Mutating an antibody Fv against a bacterial MazG domain protein

The target was the bacterial NTP pyrophosphohydrolase MazG putative catalytic core domain-containing protein.

Target sequence: MDLVQLQKIVYQNKIEKGFNVTDIYQEFCLIQGELSEACEAYRKKKDDLGEELADVAIYLIGLSEILGINLEEEIMKKIEKNEKRIYENRDGVLVKVKE

Starting Fv, numbered sequentially along each chain: VH: QVQLVQSGAEVKKPGASVKVSCKAFGYTFTDDRIHWVRQAPGQGLEWVGWIVPIIGNTNYAQKFQGRVTMTRDTSISTAYMELSRLRSDDTAVYYCARLNKEIDALDIWGQGTMVTVSS VL: DIQMTQSPSSVSASVGDRVTIACRASESILKMLNWYQQRPGKAPQLLIYAASKLHSGVPSRFSGSGSGTDFTLTINSLQPEDFATYYCQQTFSSSHTFGGGTKLEIK

Folding the sequences together gives this model.
């Protein structure tokens, strides 16, 4: 199963169950909430970190389909762009110095 | 009340370009995708592509890649489809339609724009 | 692209008849299948979405069924206004292809 197929499956499930597909800001809020829960699971060494990360990914994939974004293509474009970007290590932090 | 209103009929020569407009009324234009579908005389429906008005991204049928450009102007709630290097088999009625994202279906259609390509 | 094959290409029927129209996808499209009606000289109109759900205002004599690759549209007790061309459409792939259409004619 590839990412394009996952986008369709996640979107179809949202429609079938009557989940939100219209309020885009609500979807962003849900992603932020799930990311916070994943961070908390890591901090407290909970057994459900994998599940929390899956929730984050599922919401992001669903939002991509709602917006008509081919997420796989955008990821591949960004990976290519990042390989060409010039960075320096400054105080333990990588800082972009050239695109 | 909810409707899509398209520009008028066009007659073009082979090799020319045509740009069809589609203006939305009665709903928030940026909420839903706009699809373009054409129908040659006596033939079936053929999907051309879609545009997402809020961000402007598009997806075109492979047959039209390189010849079609879909754009929009959100300030006047209008979508456009431009088809270049026209040939006689591009003669068709061109429809715009709204994809209702709550049901994943084309629930509102424009009246159609006849484009005739002849020498 | 996912190919959508409709059968029959045309059908003759009388008012009051029951008519079934088939649509087959070249690969599984789950339930991501819509049906449209087009009367002569008019734009298409949505009848059924998600394979089986009636669009608002569509008479209950219309029904849809199927999943995967095989889908049907059924019209019970055909009415004069139902003589039209019917199209299926898949929305599973990024290319939202239509079937070739089925013309329903009065006998």
């Amino acid at each position: 199963m590839d990412l394009v197929q996952l986008q369709k499956i996640v979107y179809q499930n949202k429609i079938e169950k009557g989940f939100n597909v219209t309020d885009i800001y609500q979807e962003f809020c849900l992603i932020q909430g799930e990311l916070s829960e994943a961070c908390e699971a890591y901090r407290k060494k909970k057994d459900d970190l994998g599940e929390e990360l899956a929730d984050v990914a599922i919401y992001l994939i669903g939002l991509s389909e709602i917006l008509g974004i081919n997420l796989e293509e955008e990821i591949m474009k960004k990976i290519e762009k990042n390989e060409k970007r010039i960075y320096e290590n400054r105080d333990g932090v990588l800082v972009k110095v050239k695109e | 009340q909810v409707q899509l209103v398209q520009s008028g009929a066009e007659v073009k020569k082979p090799g020319a370009s045509v740009k069809v407009s589609c203006k939305a009324f009665g709903y928030t234009f940026t909420d839903d995708r706009i699809h373009w579908v054409r129908q040659a005389p006596g033939q079936g429906l053929e999907w051309v592509g879609w545009i997402v008005p809020i961000i402007g991204n598009t997806n075109y049928a492979q047959k039209f890649q390189g010849r079609v450009t879909m754009t929009r102007d959100t300030s006047i709630s209008t979508a456009y489809m431009e088809l270049s290097r026209l040939r006689s088999d591009d003669t068709a009625v061109y429809y715009c339609a709204r994809l209702n994202k709550e049901i994943d279906a084309l629930d509102i259609w424009g009246q159609g724009t006849m484009v005739t390509v002849s020498s | 692209d996912i190919q959508m094959t409709q059968s029959p290409s045309s059908v003759s029927a009388s008012v009051g008849d029951r008519v079934t129209i088939a649509c087959r996808a070249s690969e599984s499209i789950l339930k991501m299948l819509n049906w449209y009606q087009q009367r002569p000289g008019k734009a298409p109109q949505l009848l059924i979405y998600a394979a089986s759900k009636l669009h608002s205002g569509v008479p209950s004599r219309f029904s849809g069924s199927g999943s995967g690759t095989d889908f049907t549209l059924t019209i019970n007790s055909l009415q004069p206004e139902d003589f039209a061309t019917y199209y299926c459409q898949q929305t599973f792939s990024s290319s939202h292809t239509f079937g070739g259409g089925t013309k329903l004619e009065i006998k």

All structures and binding changes were predicted by a model rather than measured.

The first mutant had isoleucine in place of VH Asn57, asparagine in place of VH Asp104 and glutamate in place of VL Met32. The thing to know about this set was that it greatly weakened the predicted interaction. Originally, VH Asn57 hydrogen-bonded to the backbone of target Gly68, VH Asp104 rested on target Tyr11, and VL Met32 lay against target Lys8 and Gln12. The mutant could not be placed reliably, so its contacts were unknown, although an isoleucine side chain cannot make that bond.

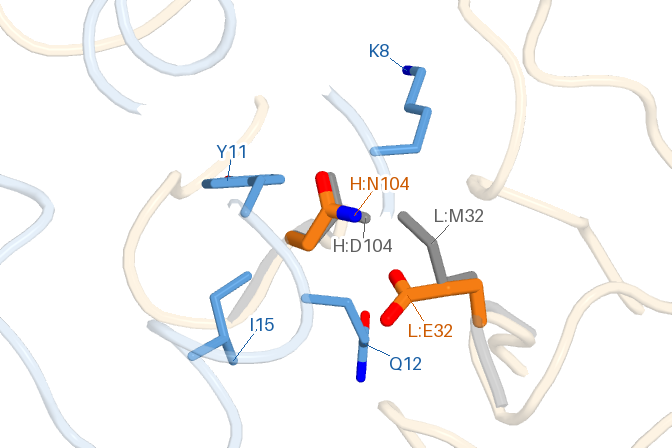
Glutamate in place of VL Met32 and asparagine in place of VH Asp104, overlaid on the earlier pose near target Lys8, Tyr11 and Gln12, with old side chains gray, new ones orange and target residues blue. The close-ups each come from a single predicted structure, whose polar contacts are dashed; the text goes by what most predictions agree on, which may be fewer bonds.

Methionine in place of VH Lys101, asparagine in place of VH Asp104 and serine in place of VL Lys31 were worth a look, because together they improved predicted binding. VH Met101 kept the backbone hydrogen bond to target Tyr11, but its side chain left target Val21 and Thr22 for Tyr11 and Ile66. That hydrophobic pair plausibly suited an uncharged chain, though no mutation was isolated. VH Asn104 stayed on target Tyr11, and VL position 31 still made no lasting contact. Elsewhere, VH Asp31 replaced VH Glu102 against target Thr22, and VL Leu30 reached target Ile9. All three mutations were carried forward.

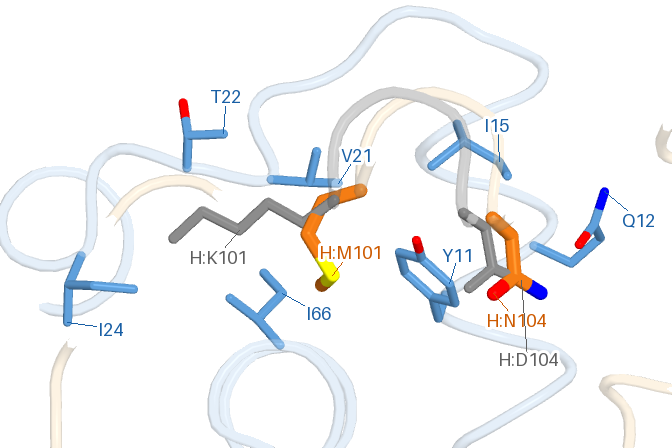
Methionine in place of VH Lys101 and asparagine in place of VH Asp104, near target Tyr11, Val21, Thr22 and Ile66.

If tested, a mutant with leucine in place of VH Asn57, phenylalanine in place of VL Leu30 and glutamine in place of VL Met32 was expected to come out far behind the best design so far. No dependable complex emerged. Leucine could not reproduce the asparagine's hydrogen bonds to the backbone of target Leu67 and Gly68, and the VL mutations may have disturbed packing along target Lys8, Ile9 and Gln12.

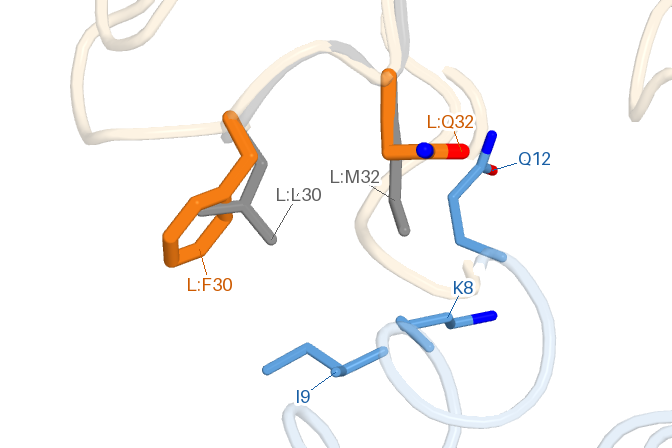
Phenylalanine in place of VL Leu30 and glutamine in place of VL Met32, overlaid on the earlier pose near target Lys8, Ile9 and Gln12.

Carrying tryptophan in place of VH Met101, tyrosine in place of VH Glu102 and threonine in place of VL Met32, the Fv was predicted to be a much weaker binder than the best design so far. Its position on the target was uncertain. VH Glu102 had only grazed the target, but tryptophan may have crowded target Tyr11 and Ile66, and threonine may have fallen short of target Lys8 and Gln12.

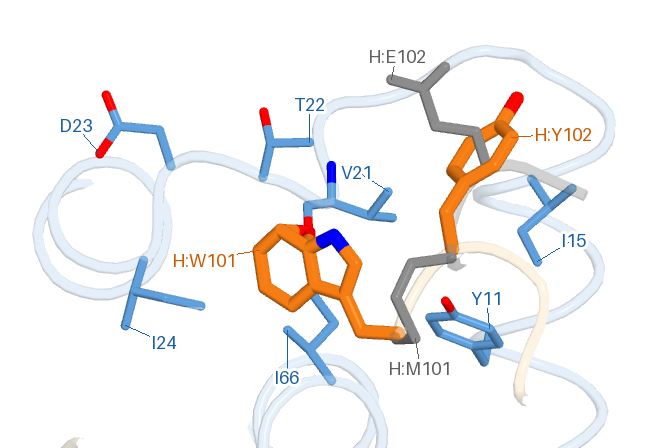
Tryptophan in place of VH Met101 and tyrosine in place of VH Glu102, near target Tyr11, Ile15, Val21 and Ile66.

With phenylalanine in place of VH Leu99, glutamine in place of VH Asn100 and asparagine in place of VL Ser93, computed affinity turned out much lower. Both VH positions lost their faint contact with target Tyr11, while VL Asn93 still brushed target Lys8. VH Asn104 gained target Ile15, but VH Ile55, VL Leu30 and VL Met32 came away from target Leu67, Ile9 and Lys8, respectively. The larger side chains may have displaced neighbouring loops.

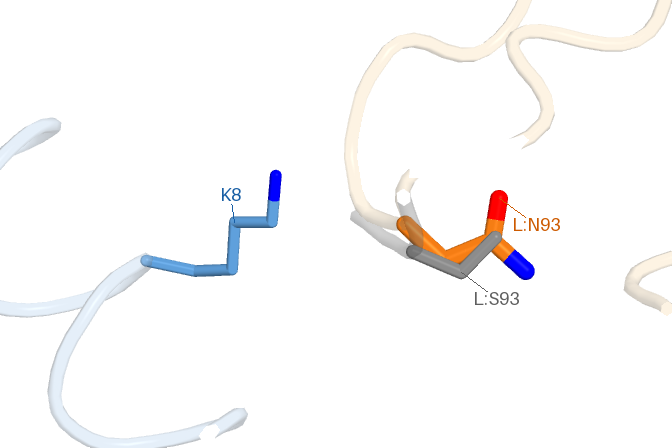
Asparagine in place of VL Ser93, near target Lys8.

The next mutant had lysine in place of VH Met101, phenylalanine in place of VL Met32 and serine in place of VL Thr91. The main point was that it sharply weakened the modelled interaction. Without a trustworthy pose, the cause stayed open. VL Thr91 had made no consistent contact, whereas restoring lysine may have sacrificed the packing against target Tyr11 and Ile66.

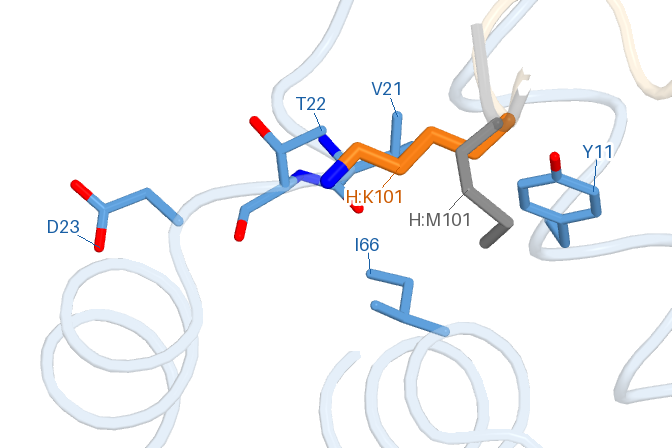
Lysine in place of VH Met101, overlaid on the earlier pose near target Tyr11, Val21, Thr22 and Ile66.

Tryptophan in place of VH Arg33, valine in place of VH Leu99 and phenylalanine in place of VL Met32 deserved a look, because together they severely impaired predicted binding. The new contacts could not be established. Losing the arginine's hydrogen bond to the backbone of target Glu65 was one possible cause, inseparable from the changes near target Tyr11, Lys8 and Gln12.

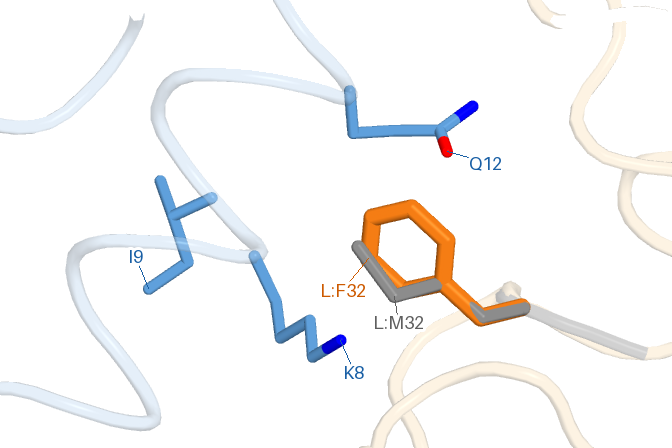
Phenylalanine in place of VL Met32, overlaid on the earlier pose near target Lys8, Ile9 and Gln12.

In a test, lysine in place of VH Ile54 was expected to come out about level with the best design so far. Isoleucine had skimmed target Ile24 and Leu67, whereas lysine lay against Ile24 and hydrogen-bonded to the backbone of target Thr22. The cost of restraining and partly desolvating a lysine may have cancelled the gain, and it was not kept.

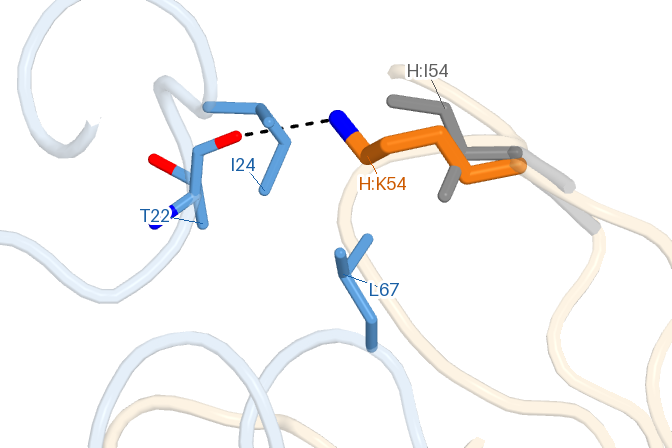
Lysine in place of VH Ile54, near target Thr22, Ile24 and Leu67.

Carrying asparagine in place of VL Ser94, the Fv was predicted to be a stronger binder than the best design so far. Serine had hardly reached target Lys8, but asparagine formed a hydrogen bond with it. The longer side chain, whose amide oxygen is a good acceptor for lysine, probably bridged the gap. This mutation was carried forward.

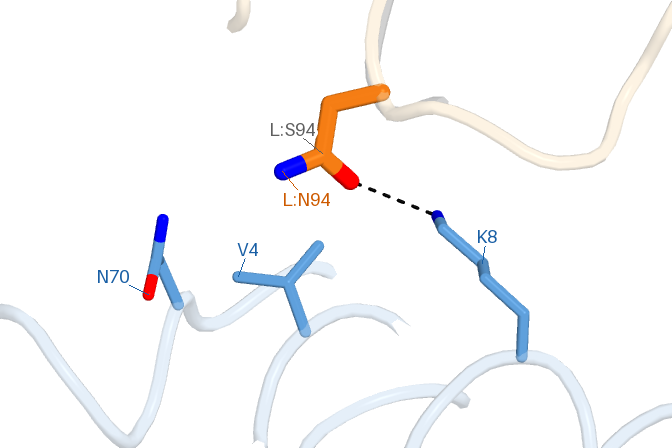
Asparagine in place of VL Ser94, near target Val4, Lys8 and Asn70.

With histidine in place of both VH Asp31 and VH Val52, and tyrosine in place of VL Phe92, predicted affinity turned out lower. VH His31 stayed on target Thr22, and VH His52 kept target Leu67 while hydrogen-bonding to the Ile66 backbone. VL Tyr92 bonded through its backbone to target Lys8 but lost Gln5. VH Ile55, VL Leu30 and VL Met32 also lost target Leu67, Ile9 and Gln12, respectively, so poorer packing may have outweighed the new bonds.

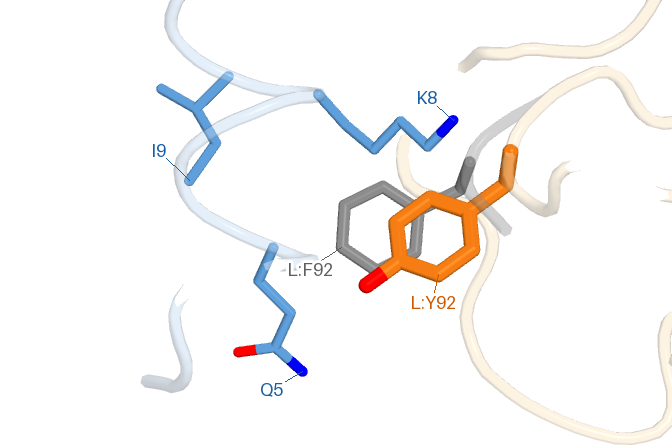
Tyrosine in place of VL Phe92, near target Gln5, Lys8 and Ile9.

The thing to know about tyrosine in place of VL Met32 was that it left the predicted interaction essentially alone. The ring kept the contacts with target Lys8 and Gln12 and added Ile9. This helix face apparently accepted an aromatic side chain without rewarding it, and methionine stayed.

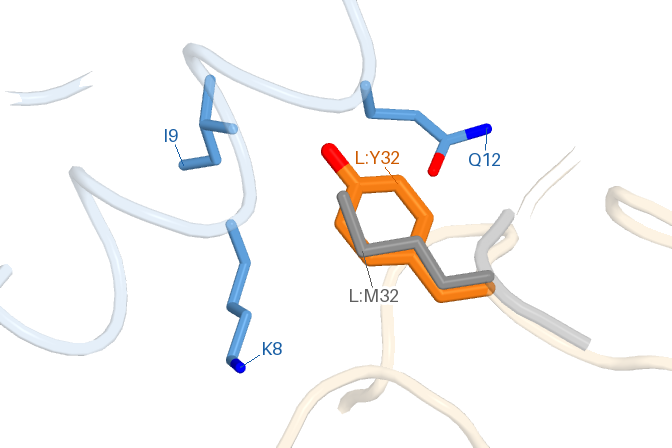
Tyrosine in place of VL Met32, near target Lys8, Ile9 and Gln12.

Glycine in place of VH Arg33, leucine in place of VH Asn100 and glutamine in place of VH Met101 merited attention, because together they greatly impaired modelled binding. No reliable pose was found. Glycine removed a side chain that by now both hydrogen-bonded and formed a salt bridge with target Glu65, and glutamine offered target Tyr11 and Ile66 a more polar partner. Either could have mattered, as could the change at VH Asn100, which had been a marginal contact.

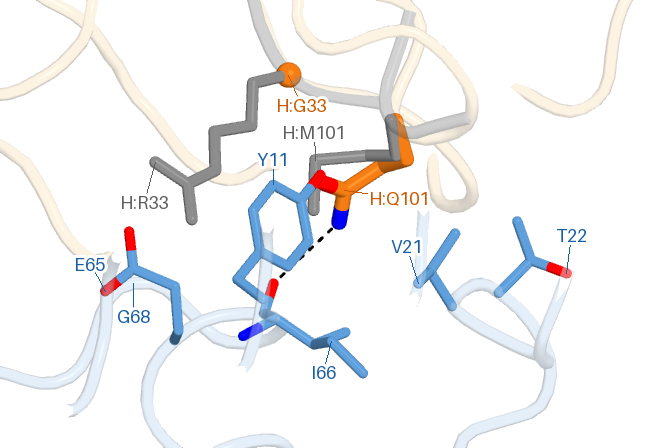
Glutamine in place of VH Met101 and glycine in place of VH Arg33, near target Tyr11, Glu65 and Ile66.

If tested, a mutant with lysine in place of VH Met101, aspartate in place of VH Asn104 and phenylalanine in place of VL Met32 was expected to trail the best design so far by a wide margin. VH Lys101 kept its backbone bond to target Tyr11 but swung back to Val21 and Thr22, and VH Asp104 left Tyr11. VL Phe32 added target Ile9 and the VL Thr91 backbone bonded to target Lys8, but VL Asn94 lost its own bond to that lysine. Uncovering target Tyr11 and Ile66 plausibly contributed.

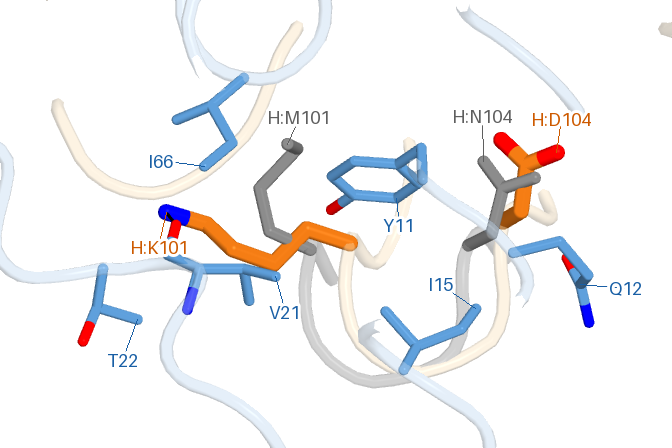
Lysine in place of VH Met101 and aspartate in place of VH Asn104, near target Tyr11, Ile15, Val21 and Ile66.

Carrying serine in place of VL His96, the Fv was predicted to bind much like the best design so far. Neither residue made a lasting target contact. VL Leu30 and Met32 lost their packing along target Lys8, Ile9 and Gln12, so the contacts did not explain the level result. Histidine was retained.

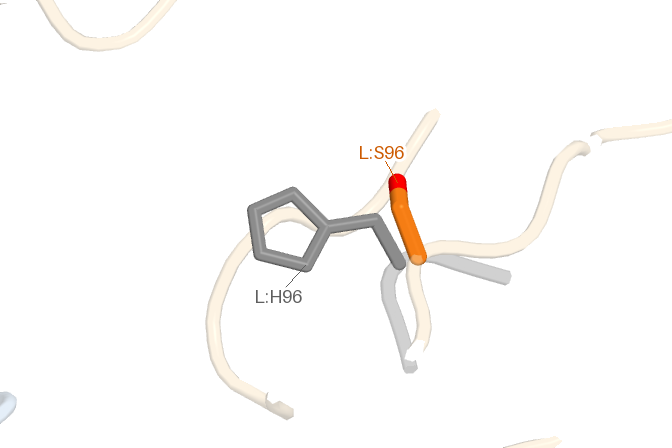
Serine in place of VL His96, with no target residue close enough to show.

With tyrosine in place of both VH Asp31 and VH Ile103, and tryptophan in place of VL Thr91, computed affinity turned out lower. The tyrosines preserved the contact with target Thr22 and the glancing one with Ile15. Tryptophan spread over target Lys8, Tyr11 and Gln12, where threonine had only brushed Lys8. These contacts left the decline unexplained.

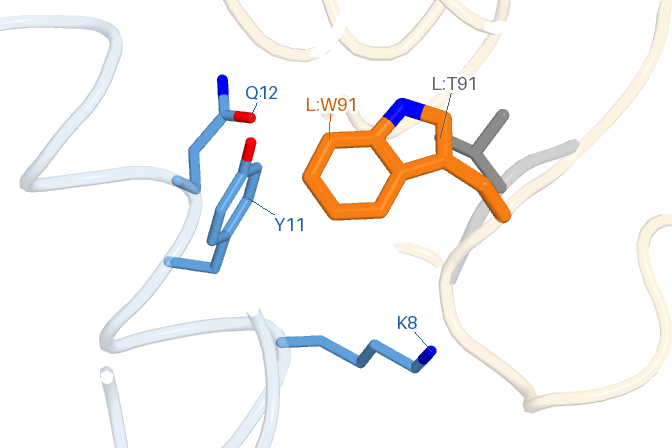
Tryptophan in place of VL Thr91, near target Lys8, Tyr11 and Gln12.

Another mutant had valine in place of VH Ile54, arginine in place of VH Met101 and glutamine in place of VL Ala50. The point to note was that it greatly weakened the predicted interaction. VH Val54 and VL Gln50 touched the target only lightly. Like lysine, arginine turned toward target Val21 and Thr22, bonding to their backbones, while VH Glu102 replaced VH Asp31 against Thr22. Those bonds apparently did not repay the lost packing against target Tyr11 and Ile66.

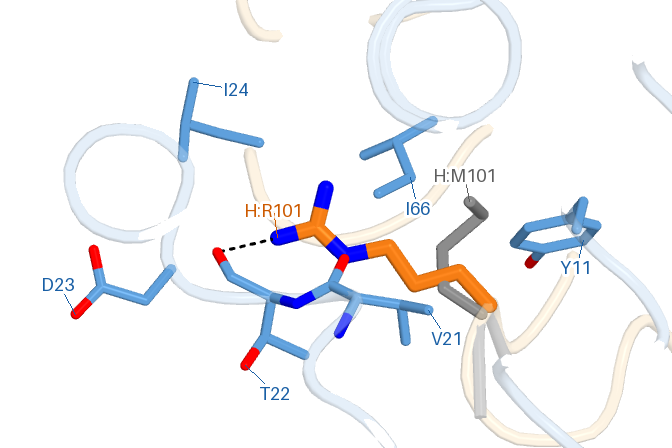
Arginine in place of VH Met101, near target Tyr11, Val21, Thr22 and Ile66.

The best design overall carried VH Met101, VH Asn104, VL Ser31 and VL Asn94. It was predicted to bind far better than the starting Fv, with moderate confidence in its modelled interface.

Final sequence: VH: QVQLVQSGAEVKKPGASVKVSCKAFGYTFTDDRIHWVRQAPGQGLEWVGWIVPIIGNTNYAQKFQGRVTMTRDTSISTAYMELSRLRSDDTAVYYCARLNMEINALDIWGQGTMVTVSS VL: DIQMTQSPSSVSASVGDRVTIACRASESILSMLNWYQQRPGKAPQLLIYAASKLHSGVPSRFSGSGSGTDFTLTINSLQPEDFATYYCQQTFSNSHTFGGGTKLEIK

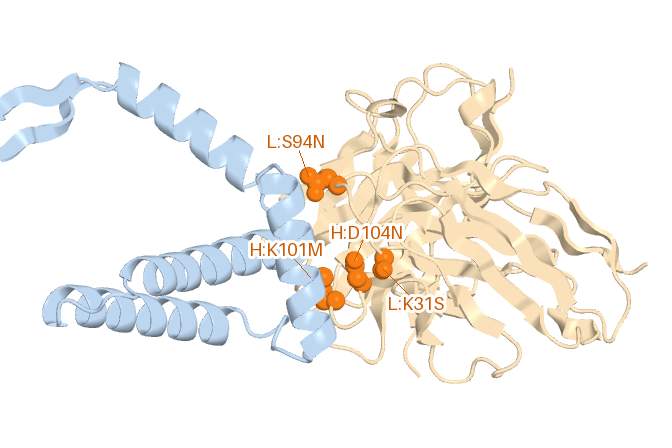
The whole final complex, with the target pale blue, the Fv pale orange and the mutated side chains as orange spheres.

The predictions favored a flexible hydrophobic side chain at VH 101 against target Tyr11 and Ile66, with a neutral amide at VH 104, although these arrived together. The clearest single gain was asparagine at VL 94, a hydrogen-bond partner for target Lys8. The favored design also kept VH Arg33 paired with target Glu65, VH Asn57 bonded to the backbone of target Leu67 and Gly68, and hydrophobic VH Trp50, Val52 and Ile55 over target Leu67 to Ile69. Nonpolar VL Leu30, Met32 and Phe92 lined the target helix from Gln5 to Gln12, with tyrosine tolerated at VL 32.

The predictions argued against charged, polar or very bulky residues at VH 101 and against replacing VH Arg33 or Asn57, though all of that evidence came from combined mutations. Extra hydrogen bonds or larger rings were not enough to raise predicted affinity, particularly when existing packing was lost.